An aspartate at the end of an acidic helix, with glutamates on either side and a nonpolar patch nearby, marked the site on this bacterial STAS domain-containing protein. The binder was an antibody Fv. All structures and binding effects here were inferred by computation, not observed.

Target: MSNFTINTEKSADIFIVRSNGYLDENGGAAVFSAVNKELPAGCNKVILNLKESPVINSQGIAQIIELSEIIVDEKGGELAFVGLSDLTYGVFKMVGLLQMGNPFESETEAIEAMRQ

Starting Fv: VH: EVQLLESGGGLVQPGGSLRLSCAASGFTVNDYRMSWVRQAPGKGLEWVSSIAWGIDLKYYADSVKGRFTISRDNSKNTLYLQMNSLRAEDTAVYYCARLNRDVPGSVAYFDVWGQGTTVTVSS VL: QAVLTQPASLSASPGASASLTCTLRSGINVGSYAIYWYQQKPGSPPQYLLRYHSDSKKQQGSGVPSRFSGSKDASANAGILLISGLQSEDEADYYCMILHNRAAVFGGGTKLTVL

Backbone model:
């Protein structure tokens, strides 16, 4: 059984989710639940920090896609990804996730981009 | 040129089954969220089902859940709707539609619709 | 209660403006949703007109005249489609839509008559 953890932080109108562990169906569902449960009313800027989740399978990708569509398409919000490895970046680009959220090297860069 | 063409509609008795097809040209079905939307005679639009892009996640309206199955065949670039246990209220024109974004970060919308195929469920 | 409610019909004169409303069910806040609008003429599939979330997040469909515009009325919990300078070809059925709980949800539609 994989050990998967989530840390969240609210920074003004930005909600930050930091995952640690394998992003399979269960890990992706945990990220999804954290956003749904803890996203403040009226907050529609989300950072997914996946630096400590370098491994993702197709079911984890599906969960990230679903979450991204809720944030961007349903809620009209903004999405950023932080800490994508070269391989994860390539997969996200291929499946269209980088059309929904912008990648950054750090949370600081993502926060500054989202304030503008 | 991007096109969608539905087929497989017809007359069927209650309790029967029918399989609708939606042949796509000018784009790859697997690269987009694809949907079925129906319109009963003289009525409004009702979303029926969607299948997520690049993956096999499927969504259904409550009215069809357990009876209808959406699928795609990437080798034929075709979307399907298998309809089982048909009821009179399933009578409608069935459209397939593509969900698309114009630019990165923009909101997606149904940008391409087929002409529709008519399903009539009647004794 | 329906997720989206639209008046069944609306009439307006050529050259006037029509304001079509799309009211969200109590408990679903219009401020949190992008509101999509589709036009359907008899015998044809629907066609995308525009979407509106905010002035900074809106999009006009390709080839859709600028006299079509979107807005929201937060006090009525409603999306608004404004058609100014009405022309006879604007006579059609108009549907609003939102993505809600991973589903596309349409309103019942408004038949606009230009007379």
């Amino acid at each position: 059984m994989s050990n998967f953890t989530i840390n969240t932080e609210k920074s003004a109108d930005i909600f930050i989710v930091r995952s640690n562990g394998y992003l399979d169906e269960n890990g992706g569902a945990a990220v999804f639940s954290a956003v749904n449960k803890e996203l403040p009313a009226g907050c529609n800027k989300v950072i997914l920090n996946l630096k400590e989740s370098p491994v993702i399978n197709s079911q984890g990708i599906a969960q990230i896609i679903e979450l991204s569509e809720i944030i961007v398409d349903e809620k009209g919000g903004e999405l950023a990804f932080v800490g994508l490895s070269d391989l994860t970046y390539g997969v996200f680009k291929m499946v269209g996730l980088l059309q929904m959220g912008n990648p950054f090297e750090s949370e600081t860069e993502a926060i500054e981009a989202m304030r503008q | 040129e991007v096109q969608l063409l539905e087929s497989g509609g017809g007359l069927v008795q209650p309790g029967g089954s029918l399989r609708l097809s939606c042949a796509a040209s000018g784009f790859t079905v697997n690269d987009y969220r694809m949907s079925w939307v129906r319109q009963a005679p003289g009525k409004g639009l009702e979303w029926v089902s969607s299948i997520a892009w690049g993956i096999d996640l499927k969504y259904y309206a409550d009215s069809v859940k357990g009876r209808f199955t959406i699928s795609r065949d990437n080798s034929k670039n075709t979307l399907y709707l298998q309809m089982n246990s048909l009821r009179a209220e399933d009578t409608a024109v069935y459209y397939c539609a593509r969900l698309n974004r114009d630019v990165p970060g923009s909101v997606a919308y149904f940008d391409v619709w087929g002409q529709g195929t008519t399903v009539t469920v009647s004794s | 209660q329906a997720v989206l409610t639209q008046p069944a019909s609306l009439s307006a004169s050529p050259g006037a403006s029509a304001s079509l409303t799309c009211t969200l069910r109590s408990g679903i806040n219009v401020g949190s949703y992008a509101i999509y609008w589709y036009q359907q003429k008899p015998g044809s599939p629907p066609q995308y007109l525009l979407r509106y979330h905010s002035d900074s997040k809106k999009q006009q469909g390709s080839g859709v005249p600028s006299r079509f515009s979107g807005s929201k009325d937060a006090s009525a919990n409603a999306g608004i489609l404004l058609i100014s300078g009405l022309q006879s070809e604007d006579e059609a059925d108009y549907y609003c839509m939102i993505l809600h709980n991973r589903a596309a949800v349409f309103g019942g539609g408004t038949k606009l008559t230009v007379l």

Binder residues carry HC (heavy chain) or LC (light chain), and unprefixed residues belong to the target. Numbering is sequential along each chain. Each step was compared with the parent, the best design up to that point.

## Step 1: LC R102D

LC R102, in CDR-L3, formed a salt bridge with E66 and lay against I70. The aspartate variant's predicted grip on the target was looser, and the parent stayed. No reliable pose emerged, but an acid facing E66 would plausibly be repelled.

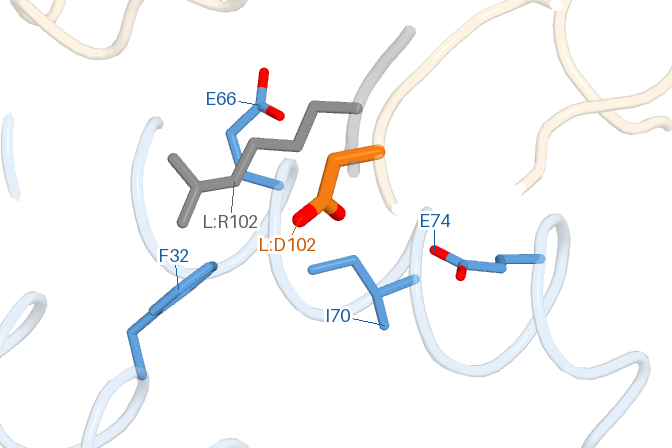
LC R102D near F32, E66, I70 and E74, with the old side chain gray, the new one orange and target residues blue. The close-ups each come from a single predicted structure, whose polar contacts are dashed; some don't hold up in repeat predictions, and the text doesn't count them.

## Step 2: HC R33K

HC R33, in CDR-H1, made a salt bridge with E69. Lysine appeared highly beneficial to predicted binding and was carried forward. The bridge remained, while HC W53 gained contact with Q99 and HC V107 with V72. The slimmer cation may have let neighbouring loops settle closer.

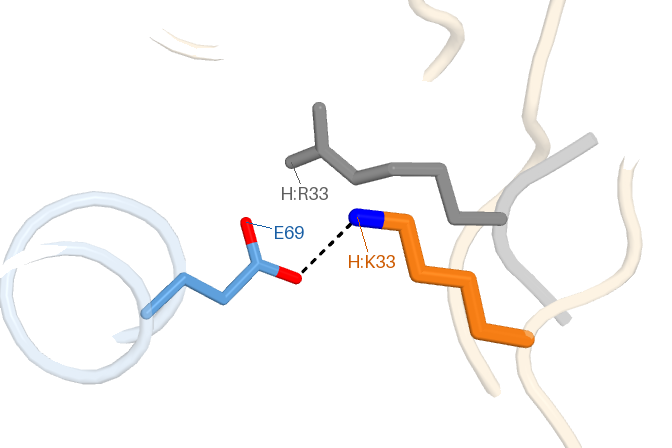
HC R33K beside E69.

## Step 3: HC Y59H

HC Y59, in CDR-H2, rested on E66 and hydrogen-bonded to E69. In the histidine mutant, computed binding was about preserved, so the parent stood. Histidine touched and hydrogen-bonded to E66, while HC V107 left V72. One polar contact seemed to substitute for another.

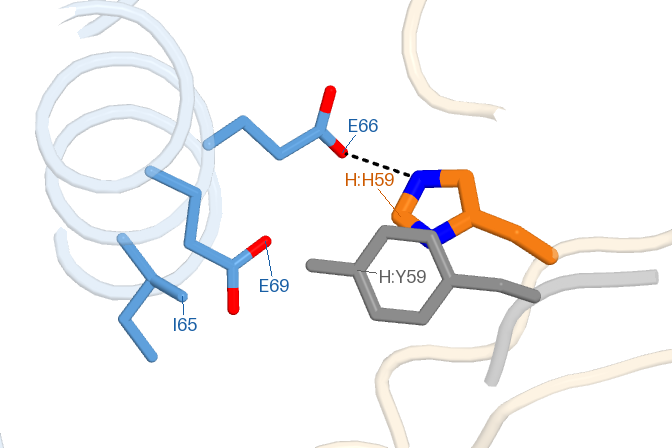
HC Y59H with I65, E66 and E69.

## Step 4: LC Y33E

LC Y33, in CDR-L1, lay against E74. There was reason to expect weaker binding with glutamate, and the change was dropped. The new residue only grazed K75, HC V107 lost V72, and the salt bridge from LC K57 to E78 disappeared. Trading a ring for an acid probably cost packing and added repulsion.

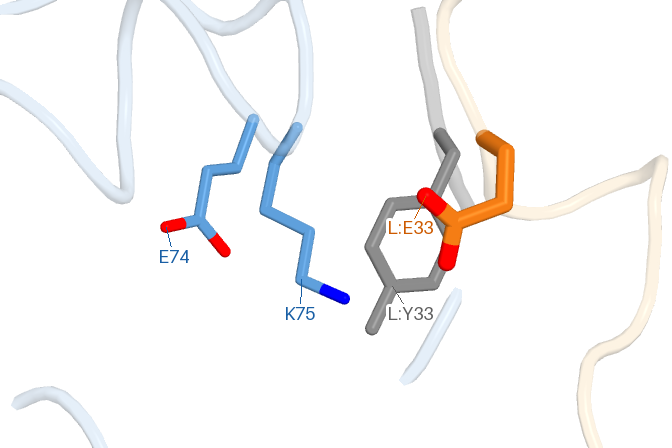
LC Y33E beside E74 and K75.

## Step 5: HC P104N, LC S32G and LC N101S

HC P104, in CDR-H3, rested on Q99. LC S32, in CDR-L1, brushed E74 and K75, and LC N101, in CDR-L3, brushed E74. Adding the three changes was predicted to make binding far weaker, and none was kept.

All three new residues made only glancing contact. Q99 lost its backbone hydrogen bond with HC G105 and its packing with HC R101, and HC Y59 switched its hydrogen bond from E69 to E66. Proline may have braced CDR-H3, though no change was tested alone.

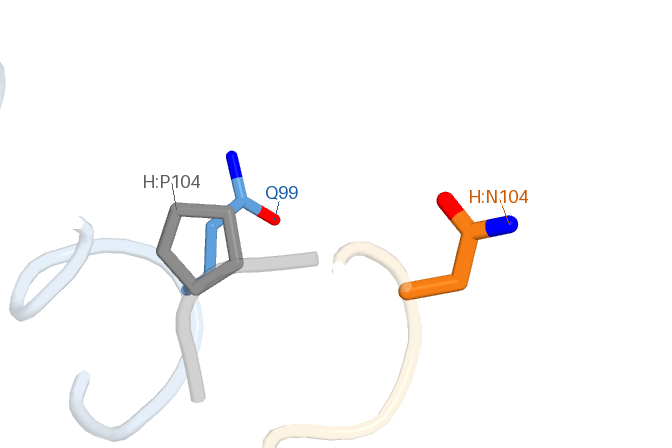
HC P104N near Q99, with the old binder laid onto the new pose.

## Step 6: HC R101S

HC R101, in CDR-H3, formed a salt bridge with D73 and lay along Q99 and M100. The serine variant's modelled grip was far looser, and it was discarded. Its pose was uncertain, but serine presumably lacked both the reach and the charge for this position.

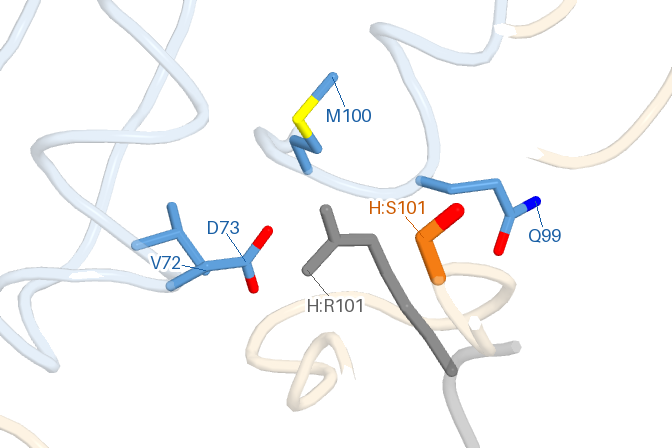
HC R101S with V72, D73, Q99 and M100, the variant laid onto the parent's pose.

## Step 7: LC A34V

LC A34, in CDR-L1, shared a backbone-to-backbone hydrogen bond with E74. Valine appeared beneficial to computed binding and joined the parent. That bond persisted, and LC K57 gained one to the G76 backbone. A small branched side chain may have steadied the loops around the helix end.

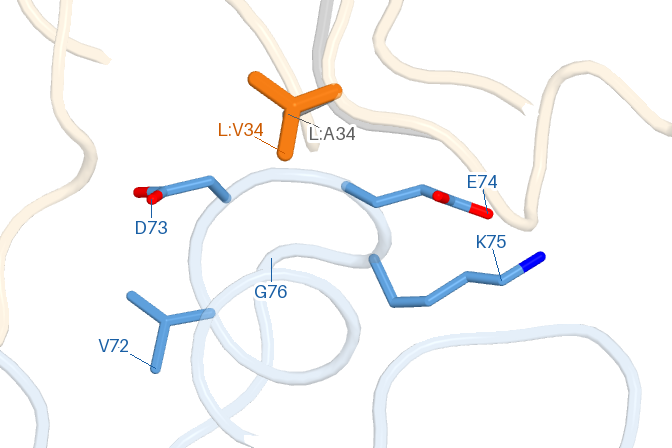
LC A34V beside the stretch from V72 to G76.

## Step 8: LC G31T

LC G31, in CDR-L1, had no lasting contact with the target. Predicted binding was essentially preserved in the threonine mutant, which was not adopted. Threonine did not engage the target either, which likely explained the indifference.

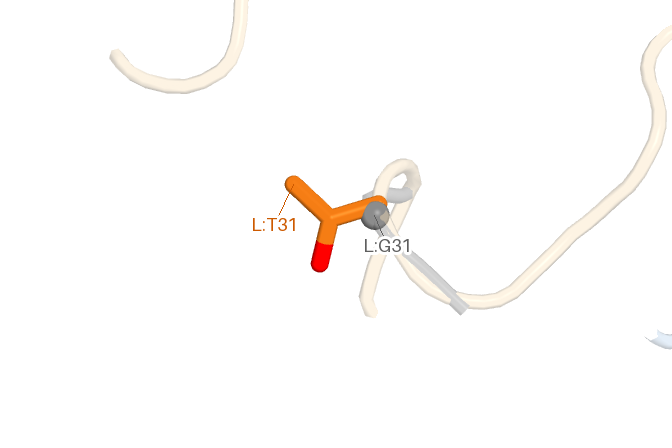
LC G31T, with no target residue close enough to draw.

## Step 9: LC L99R

LC L99, in CDR-L3, sat against D73 and E74. There was reason to expect stronger binding with arginine, and this variant became the parent. Arginine kept the packing and added a salt bridge to D73, while the HC Y59 hydrogen bond moved from E69 to E66. A long side chain with a polar tip probably suited these acids better than leucine did.

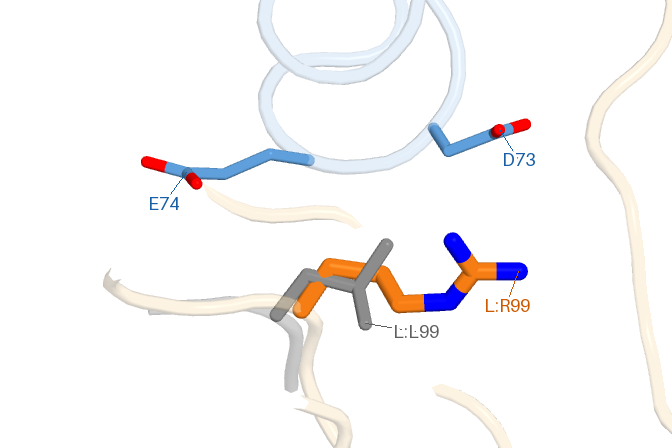
LC L99R against D73 and E74.

## Step 10: HC K33H, HC A108N and LC V34H

HC K33 paired with E69, the backbone of HC A108 in CDR-H3 hydrogen-bonded to D73, and LC V34 shared a backbone bond with E74. Adding these changes was expected to weaken binding greatly, and the parent stayed. The variant could not be placed with confidence. Lost charge near E69 or crowding near E74 might have contributed, but the effects were not separated.

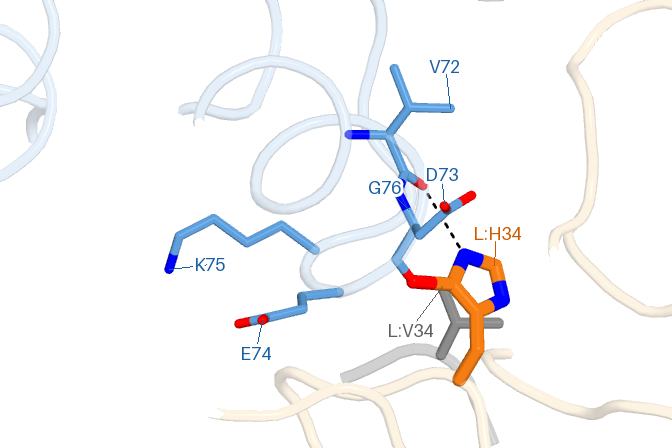
LC V34H beside the stretch from V72 to G76.

## Step 11: HC W53Y

HC W53, in CDR-H2, hydrogen-bonded to the M94 backbone and covered V95, G96 and Q99. The tyrosine variant's predicted grip was hardly tighter or looser, and it was set aside. Tyrosine retained only the V95 and G96 contacts, while HC I55 picked up S58. Tryptophan's full bulk seemed dispensable.

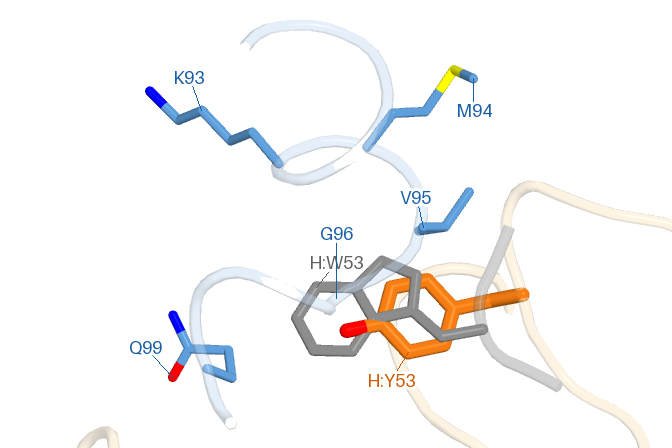
HC W53Y with M94, V95, G96 and Q99.

## Step 12: HC R101Y

HC R101 still paired with D73 and lay along Q99 and M100. Tyrosine appeared severely detrimental to modelled binding and was rejected. It touched all three residues, but a hydrogen bond replaced the salt bridge to D73. Among other shifts, LC K57 lost its bridge to E78. Taken with the serine result, this suggested that bulk could not stand in for positive charge here.

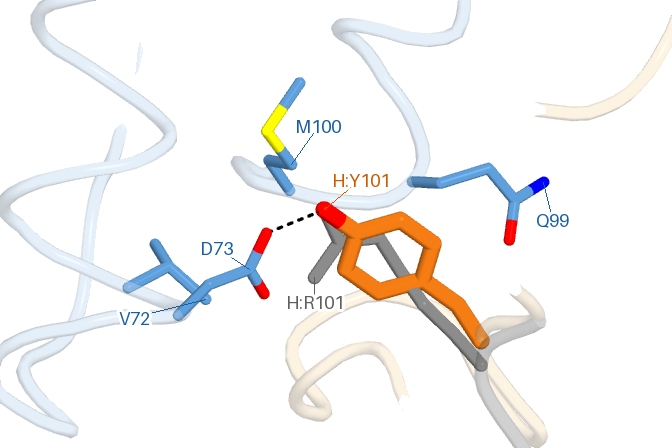
HC R101Y among V72, D73, Q99 and M100.

## Step 13: HC W53Q, HC V107P and LC R99K

HC W53 bonded to the M94 backbone and covered V95, G96 and Q99. HC V107, in CDR-H3, rested on V72 and D73, and LC R99 bridged to D73 and touched E74. In the triple mutant, predicted binding was enhanced, and all three changes were kept.

Glutamine held the M94 bond and the V95 contact, lysine reproduced arginine's contacts, and proline only skimmed V72 and D73. HC Y59 lost its bond to E66, and HC P104 eased off Q99. These contacts did not explain the gain, and no single change could be credited.

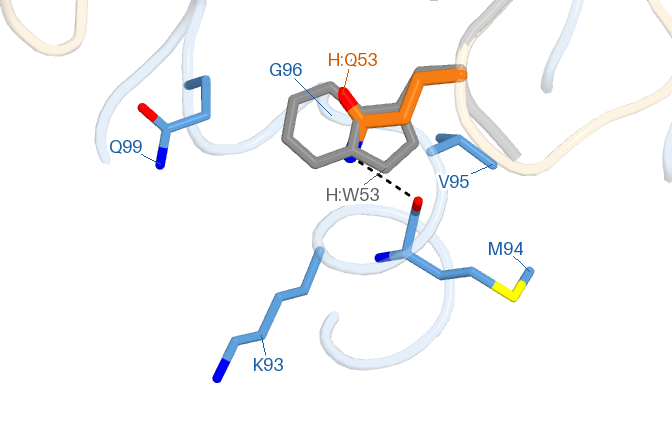
HC W53Q with M94, V95, G96 and Q99.

## Step 14: LC H53N

LC H53, in CDR-L2, hydrogen-bonded to the K75 backbone and leaned on G76. There was reason to expect neither stronger nor weaker binding with asparagine, so histidine stayed. The hydrogen bond survived without the G76 packing, suggesting that the ring added little.

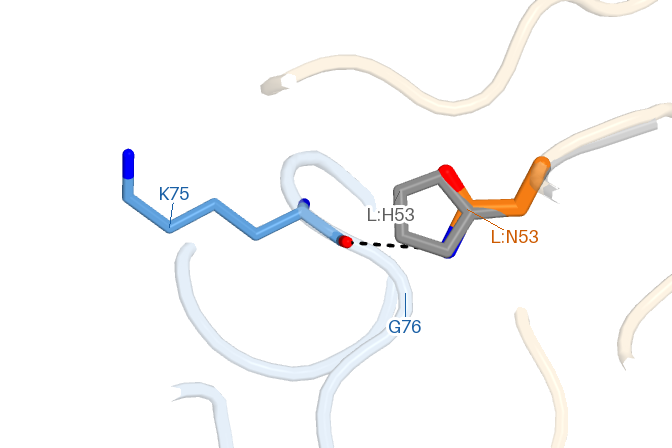
LC H53N next to K75 and G76.

## Step 15: HC A108N

HC A108 hydrogen-bonded to D73 through its backbone. Adding asparagine was predicted to make little difference to binding, and the parent stood. The bond remained, as suits a main-chain contact, while LC K99 lost its bridge to D73 and HC Y59 regained a bond to E69. Although the parent differed, this hinted that the loss in step 10 involved one or both histidines.

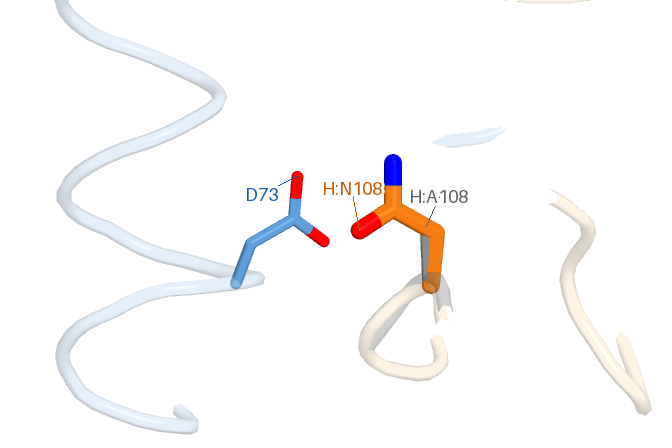
HC A108N beside D73.

## Step 16: HC P104T, LC K57H and LC K99Y

HC P104 brushed Q99. LC K57, in CDR-L2, bonded to the G76 backbone and paired with E78, while LC K99 bridged to D73 and touched E74. The variant's computed grip was about as tight as before, and it was not adopted.

Threonine settled against Q99, histidine only grazed G76, and tyrosine lay on D73 and E74. HC Y59 gained a bond to E69. The new contacts may have offset the lost salt bridges.

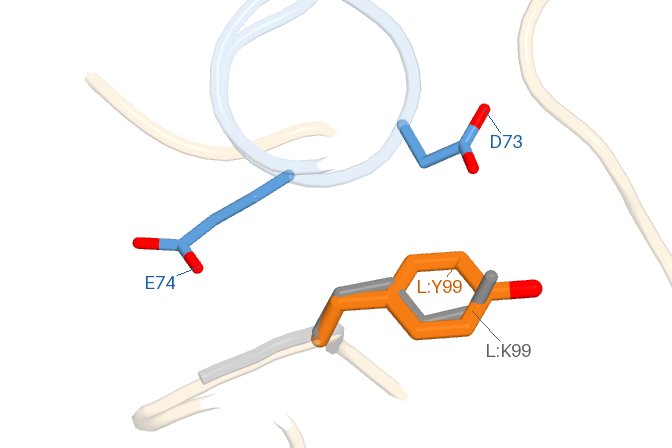
LC K99Y against D73 and E74.

## The resulting design

The best design came from step 13 and was predicted to bind far better than the start. It carried HC R33K, HC W53Q, HC V107P, LC A34V and LC L99K, and its interface was modelled with confidence.

Final Fv: VH: EVQLLESGGGLVQPGGSLRLSCAASGFTVNDYKMSWVRQAPGKGLEWVSSIAQGIDLKYYADSVKGRFTISRDNSKNTLYLQMNSLRAEDTAVYYCARLNRDVPGSPAYFDVWGQGTTVTVSS VL: QAVLTQPASLSASPGASASLTCTLRSGINVGSYVIYWYQQKPGSPPQYLLRYHSDSKKQQGSGVPSRFSGSKDASANAGILLISGLQSEDEADYYCMIKHNRAAVFGGGTKLTVL

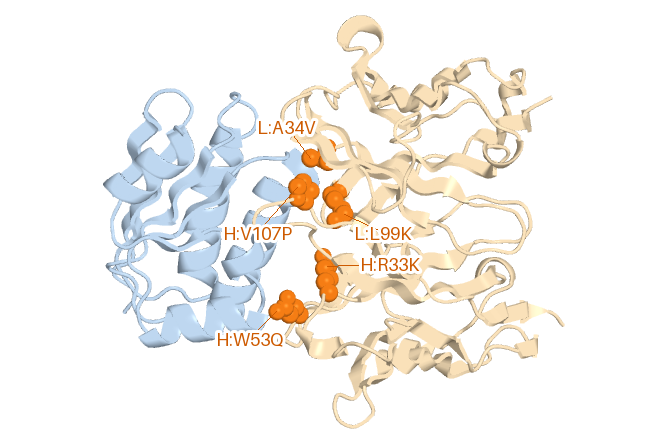
The final complex, with the target pale blue, the binder pale orange and side chains that differ from the start as orange spheres.

## What the target wanted

The predictions favored cations along the acidic helix: HC R101 at D73, LC R102 at E66, and lysine rather than arginine at HC 33, facing E69. At LC 99 they favored a long, polar-tipped side chain, although its salt bridge seemed dispensable.

Hydrogen bonds from the binder's backbone tied HC G105 to Q99, HC A108 to D73 and LC 34 to E74, where valine outranked alanine. LC Y33 supplied a ring against E74, and HC I55 and HC L57 covered nonpolar surface around I61, A62, I65 and V95. HC 53, HC 59 and LC 53 accepted other side chains capable of hydrogen bonding.

The predictions argued against acids facing E66 or E74, against uncharged replacements for HC R101 and, more tentatively, against combinations that pulled the CDR-H3 backbone off Q99 or put histidines at HC 33 and LC 34.